The target is a nucleotidyltransferase domain-containing protein from Nocardia, and the sequence here may be one domain of it. Its binding site is a mostly helical surface edged by loops, with nonpolar side chains lying beside charged ones.

Target sequence: MTGELFAAAAAITAEFAPDGYGLAYGSHASGLAGPNSDLDLVLIGRQRPEDALMRGLISRVVSLHHAFGLDLDTEVDYRTKLFATHEDVNAAVELRCFDQVDGRFTPGPVVLESWWLNSTEFGRRLLLNALTSEHVFLGGDVQRYRFDRQRAEHGIARLAVSMVGNPSLTIADAVEALSRSSVGACGKDF

Starting minibinder, 64 residues: SKTRIPKEYFGFIVHFLRVVVALSGRDPEDVAYRTLDFLGLNDEFDSDEDRDEYVDDVLEEYNR

Backbone model:
Amino acid sequence: MTGELFAAAAAITAEFAPDGYGLAYGSHASGLAGPNSDLDLVLIGRQRPEDALMRGLISRVVSLHHAFGLDLDTEVDYRTKLFATHEDVNAAVELRCFDQVDGRFTPGPVVLESWWLNSTEFGRRLLLNALTSEHVFLGGDVQRYRFDRQRAEHGIARLAVSMVGNPSLTIADAVEALSRSSVGACGKDF
Amino acid sequence: SKTRIPKEYFGFIVHFLRVVVALSGRDPEDVAYRTLDFLGLNDEFDSDEDRDEYVDDVLEEYNR
Repeated sequence: MTGELFAAAAAITAEFAPDGYGLAYGSHASGLAGPNSDLDLVLIGRQRPEDALMRGLISRVVSLHHAFGLDLDTEVDYRTKLFATHEDVNAAVELRCFDQVDGRFTPGPVVLESWWLNSTEFGRRLLLNALTSEHVFLGGDVQRYRFDRQRAEHGIARLAVSMVGNPSLTIADAVEALSRSSVGACGKDF
Repeated sequence: SKTRIPKEYFGFIVHFLRVVVALSGRDPEDVAYRTLDFLGLNDEFDSDEDRDEYVDDVLEEYNR
């Protein structure tokens, strides 16, 4: 079952992000999905699809949910959730959704725009989650995927160091902690 | 609703909590409240009770 779901998602990835890659994250990737849990999917590519192509992508994702008996999340704007550009990923891993003072990130007011992936704090943090939590690589540009994942892991480490605020704690310590907590189970094959 | 935090963010919060607890060794409950503060999410609750319930949900998932 799970392998067939990820194979179907990989086919969508190959069709709609042929020069990029795709990730499944969330409960299906962690093995904690209920029988009808929606699939958390993001495709990463060079350019955002034109509207007609984006509607085609959404249609394929809807059909995939129907074929596997999964409930769609009707509160999600799939136009903003399903596709990220390389520049969206760059902004996410560079932590452009946080204030930075004297080389440390600080909490600032957060305005969540739930459906806007490209330039919103929500979308950037969602991409960080997809790359650093348990996920399945759905094929594509493996070199770009590994580069993005490594930078995302480094980004999470920088945030963690800033939150803890211990001046003796280094980025290397935080990266090691991330590795030991079993995050970034990249390379899961479907 | 209980919170204005989008449900997709729950996974990120739990994930980040695991990283910070592993890094710091601090009490997971304390880290969870500090994480909400650090991420600027305290205003996404109508009451302290709603926030406490959200933290309980986060900690339940953290402990699975």

Initially, the binder's first helix lays Phe12, Phe16, Val19, Val20 and Leu23 along a target surface that includes Ile156, Ala160 and Met163, while its second helix contributes Phe38 and Leu39. All structures and binding effects below are computed estimates, presumably reasonable but not measured.

## Variant 1

The Lys7Arg + Leu23Arg + Arg34Ser + Asp37Asn binder is predicted to grip the target far less tightly than the starting design, which remains the incumbent (the best design so far). The variant cannot be placed reliably on the target. Binder Leu23 had nestled among target Ala160, Leu169, Ala174 and Ala177, probably a poor home for a charged arginine, though the other substitutions may share the blame.

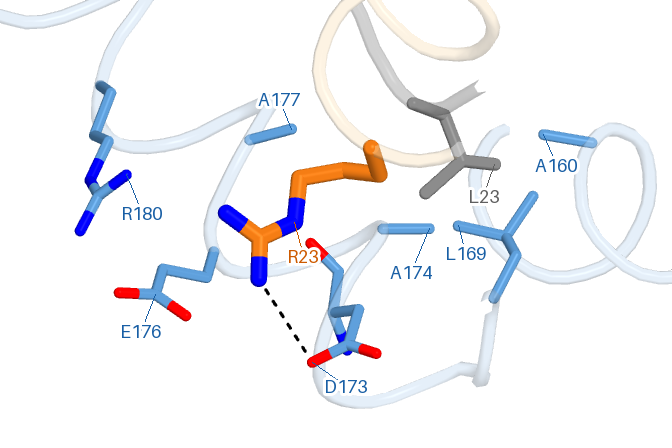
Leu23Arg near target Ala160, Leu169, Ala174 and Ala177, with the old side chain gray, the new one orange and target residues blue. In every panel, a dashed line is a polar contact in that particular model; a bond that most other predictions lack is treated as absent in the text.

## Variant 2

Carrying His15Asn, the binder forms a predicted interaction that roughly matches the incumbent's, and the substitution is not kept. On the first helix, histidine hydrogen-bonds to target Thr132 and rests against Ser133. Asparagine bonds to the Thr132 backbone, so one polar contact seems to stand in for another.

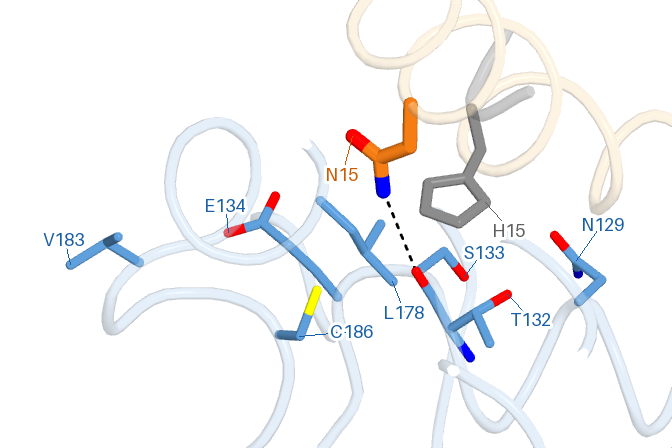
His15Asn beside target Thr132 and Ser133.

## Variant 3

Computed binding strength for the His15Val variant is higher than for the incumbent, so it takes over. Valine gives up the hydrogen bond to target Thr132 and only grazes Leu178. The binder shifts: its Arg4 replaces its Lys7 in a salt bridge with target Asp73, and its Glu8 pairs with target Arg125. The benefit may come from this repositioning more than from valine's own contact.

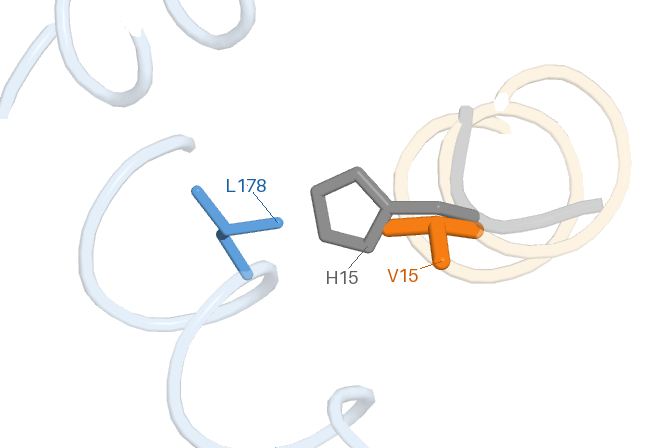
His15Val near target Leu178, with the old binder laid onto the new pose.

## Variant 4

Predicted binding after Gly11Leu is worse than the incumbent's. This first-helix glycine lies just within reach of target Ser133, whereas leucine brushes Gly26, Ser30, Leu32 and Asn129 without settling against any. The added bulk seems to displace the binder, whose Arg4 loses its salt bridge to target Asp73.

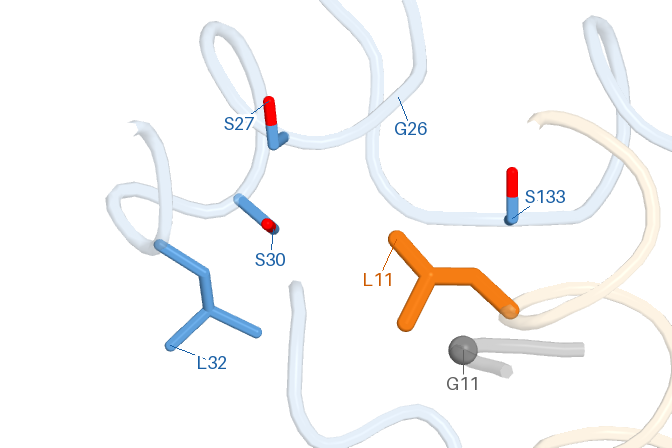
Gly11Leu near target Gly26, Ser30, Leu32 and Ser133.

## Variant 5

The Lys2Arg form is expected to hold the target about as tightly as the incumbent, which stays. Near the start of the first helix, neither side chain makes lasting contact with the target, and the charge is unchanged, which probably explains the similar result.

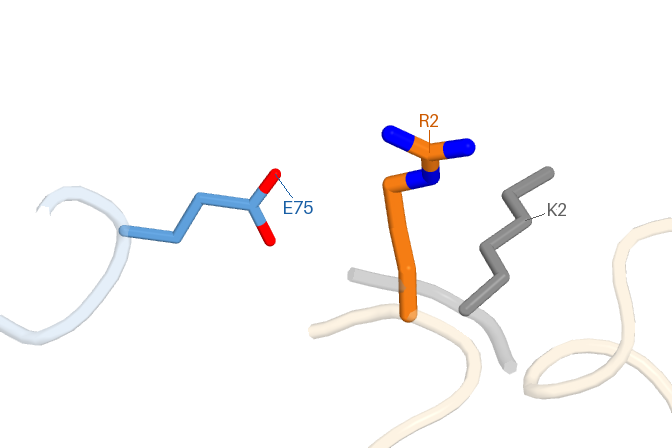
Lys2Arg with target Glu75.

## Variant 6

With Arg4Asn + Leu23Ile + Phe38Ser + Leu39Asn, the modelled interaction is much weaker than the incumbent's. Binder Ile23 still occupies its nonpolar pocket, but Asn4 loses the salt bridge to target Asp73. On the second helix, Phe38 and Leu39 had covered target Phe98, Phe105, Leu128, Leu159 and Met163. Their polar replacements give up most of that packing, a likely cost despite a hydrogen bond from Asn39 to target Arg125.

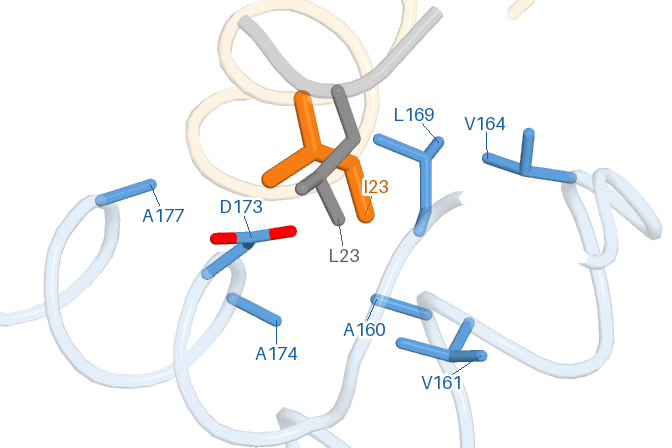
Leu23Ile among target Ala160, Val161, Val164, Leu169 and Ala174.

## Variant 7

Predicted binding strength for Leu23Ala + Ser24Ala + Leu39Val falls far below the incumbent's, and no dependable arrangement of the complex emerges. Each side chain shrinks at a point of contact: binder Leu23 lay against target Leu169 and Ala174, Ser24 against target Val164, and Leu39 against target Phe98 and Leu128. The shorter replacements presumably leave gaps.

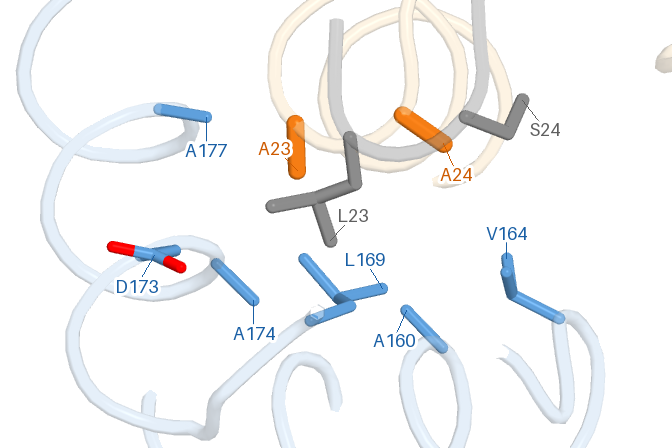
Leu23Ala + Ser24Ala near target Val164, Leu169 and Ala174.

## Variant 8

After Phe12Met + Arg18Lys + Leu39Ala, computed binding is far worse than the incumbent's. On the first helix, Met12 still reaches target Leu128 and Ile156, and Lys18 still meets target Ser181. Binder Ala39, however, loses hold of target Phe98 and Leu128, and the binder shifts, breaking its salt bridges to target Asp73 and Arg125. The truncation at position 39 is a plausible cause, though it is not tested alone.

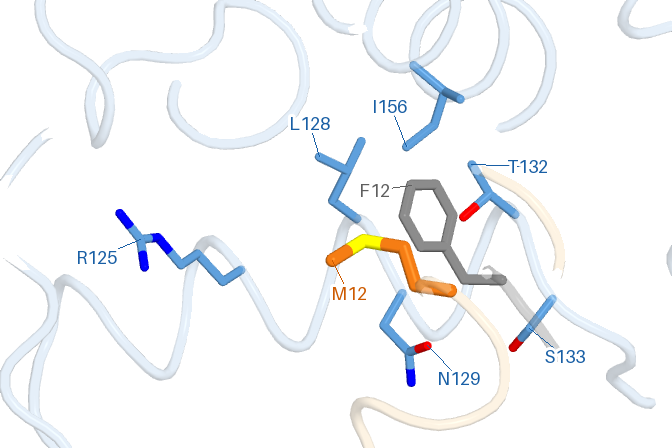
Phe12Met beside target Leu128, Asn129 and Ile156.

## Variant 9

The Lys7Tyr + Val15Arg + Arg34Gln + Leu39Phe form is predicted to grip more tightly than the incumbent, and all four substitutions carry forward. Where valine made little contact, binder Arg15 forms a salt bridge with target Glu153 and hydrogen-bonds to Ser182 and the Thr132 backbone. Binder Phe39 keeps leucine's contact with target Phe98 and trades Leu128 for Phe105 and Leu159, surroundings that suit an aromatic ring.

Binder positions 7 and 34 make little or no contact before or after. Arg15 and Phe39 are therefore the likelier contributors, although their effects cannot be separated.

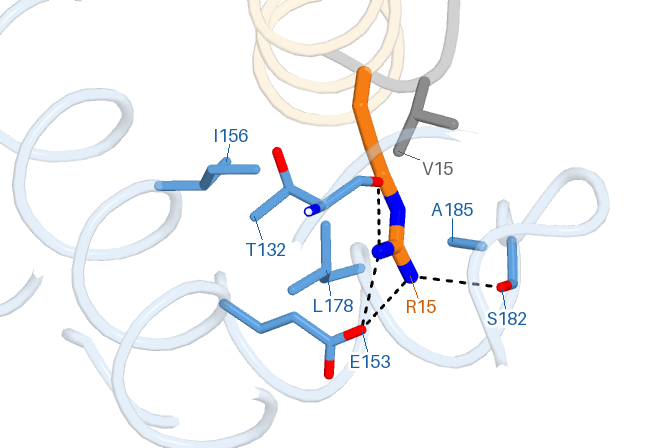
Val15Arg among target Thr132, Glu153, Ile156 and Ser182.

## Variant 10

Carrying Asp37Tyr + Phe38His + Leu41Met, the binder forms a weaker predicted interaction than the incumbent. On the second helix, Tyr37 forfeits aspartate's salt bridge to target Arg104. The more polar His38 retains target Met163 but loses Phe105, Leu159 and Ser162. Either loss could matter, while binder loop residue 41 makes only glancing contact in both designs.

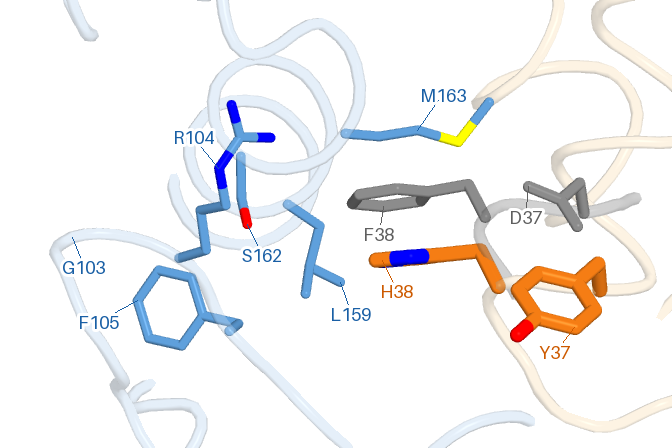
Phe38His + Asp37Tyr near target Arg104, Phe105 and Met163.

## Variant 11

Modelled binding strength for the Arg26Glu variant is lower than for the incumbent. From the loop after the first helix, binder Arg26 hydrogen-bonds to the backbone of target Val164. Glutamate cannot donate such a bond and finds no lasting partner, which probably accounts for the decline.

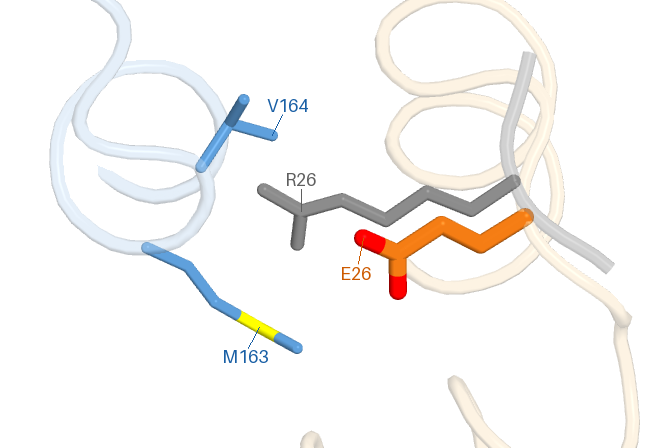
Arg26Glu near target Met163 and Val164.

## Variant 12

Binding after Phe16Tyr + Gly40Ser + Glu61Arg is predicted to be better than the incumbent's, and all three substitutions are adopted. Binder Tyr16 preserves the ring's contacts with target Ile156, Leu159, Ala160 and Met163, and adds hydrogen bonds to the backbone of Leu159 and Ala160. On the third helix, replacing Glu61 removes a negative charge near target Glu134. Both changes could help, whereas binder loop residue Ser40 merely skims target Gly108.

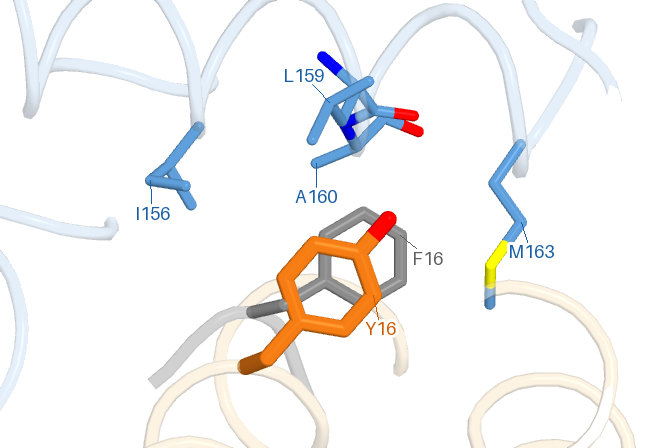
Phe16Tyr among target Ile156, Leu159, Ala160 and Met163.

## Variant 13

The Arg15Asp + Leu23Gln + Thr35Ser + Asp37Glu form is expected to grip far less tightly than the incumbent. Its placement is too uncertain to give contacts. Binder Asp15 would put a negative charge where arginine paired with target Glu153, and Gln23 would bring a polar group beside target Leu169 and Ala174. These seem costlier than the conservative changes at binder positions 35 and 37, which had only marginal contact.

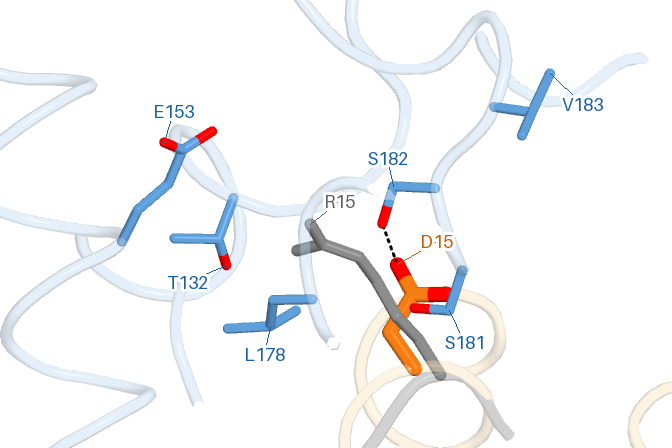
Arg15Asp with target Thr132, Glu153 and Ser181.

## Variant 14

With Tyr9Asp + Phe12Ile + Arg15Glu, the computed interaction is much weaker than the incumbent's. Binder Asp9 gains a salt bridge to target Arg125 but gives up tyrosine's packing against Leu128 and Asn129, while binder Ile12 keeps target Leu128 and Ile156. Binder Glu15 loses arginine's hydrogen bonds and its pairing with target Glu153, so the charge reversal probably contributes.

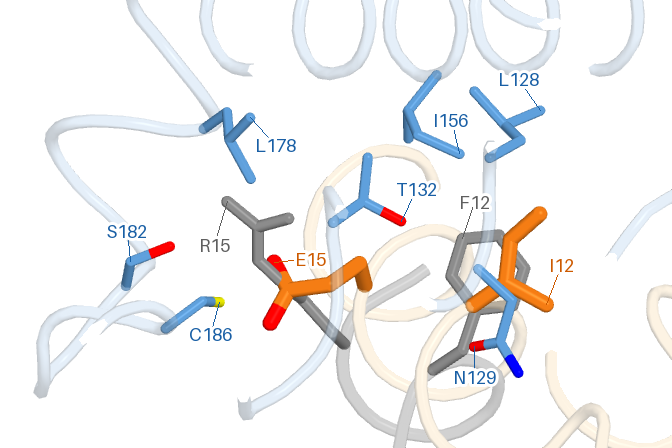
Arg15Glu + Phe12Ile near target Leu128, Thr132, Ile156 and Leu178.

## Variant 15

Predicted binding strength for Glu8Tyr + Tyr9Lys + Arg15Gln is far lower than for the incumbent. Binder Tyr8 hydrogen-bonds to target Asp73, but target Arg125 loses its glutamate partner and now faces the like charge of binder Lys9. Binder Gln15 rests against target Val183 and Cys186 without arginine's polar network. Poorer charge matching at both spots is a plausible explanation.

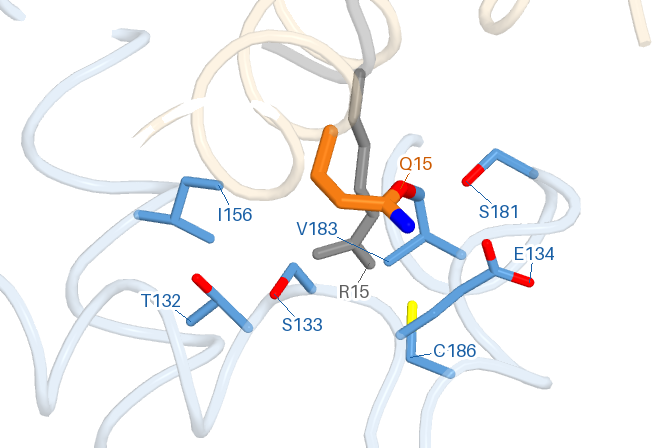
Arg15Gln near target Thr132, Val183 and Cys186.

## Variant 16

After Glu8Arg + Arg15Ile + Phe38Tyr + Phe39Glu, modelled binding is far worse than the incumbent's. The binder shifts, and its Arg8 pairs with target Asp73 but sits near the positive Lys81. Binder Ile15 cannot make arginine's polar bonds, and Tyr38 hydrogen-bonds to the target Phe105 backbone while losing Leu159. Binder Glu39 leaves target Phe98, Leu128 and Leu159 for Arg125, suggesting that this nonpolar patch accommodates charge poorly.

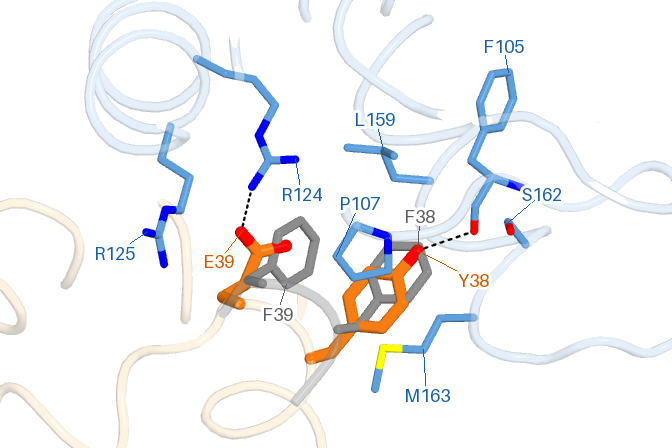
Phe38Tyr + Phe39Glu near target Phe105, Arg125, Leu159 and Met163.

## What the target favors

The best design overall is variant 12, predicted to bind far better than the start. It carries Lys7Tyr + His15Arg + Phe16Tyr + Arg34Gln + Leu39Phe + Gly40Ser + Glu61Arg.

Final sequence: SKTRIPYEYFGFIVRYLRVVVALSGRDPEDVAYQTLDFFSLNDEFDSDEDRDEYVDDVLERYNR

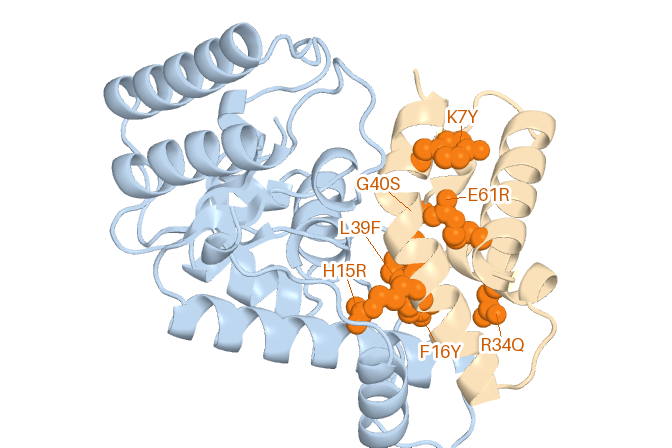
The final complex, with the target pale blue, the binder pale orange and side chains that differ from the start as orange spheres.

The predictions favor a largely nonpolar face on the binder's first helix, with Tyr9, Phe12, Tyr16, Val19, Val20 and Leu23 covering the target from Leu128 across Ile156 and Met163 to Leu169. On the second helix, they favor phenylalanines at 38 and 39, against target Phe98, Phe105 and Leu159. Polar groups fit where they have partners: binder Arg15 with target Glu153 and nearby backbone, binder Glu8 with target Arg125, and the binder's Tyr16 hydroxyl with the target backbone at Leu159 and Ala160.

In the binder, the predictions disfavor replacing Leu23, putting small or polar residues at 38 or 39, and exchanging Arg15 for an acidic or neutral residue. These preferences are inferred from combined substitutions, so each position's share is uncertain. Single substitutions argue more directly against leucine in place of Gly11 and glutamate in place of Arg26.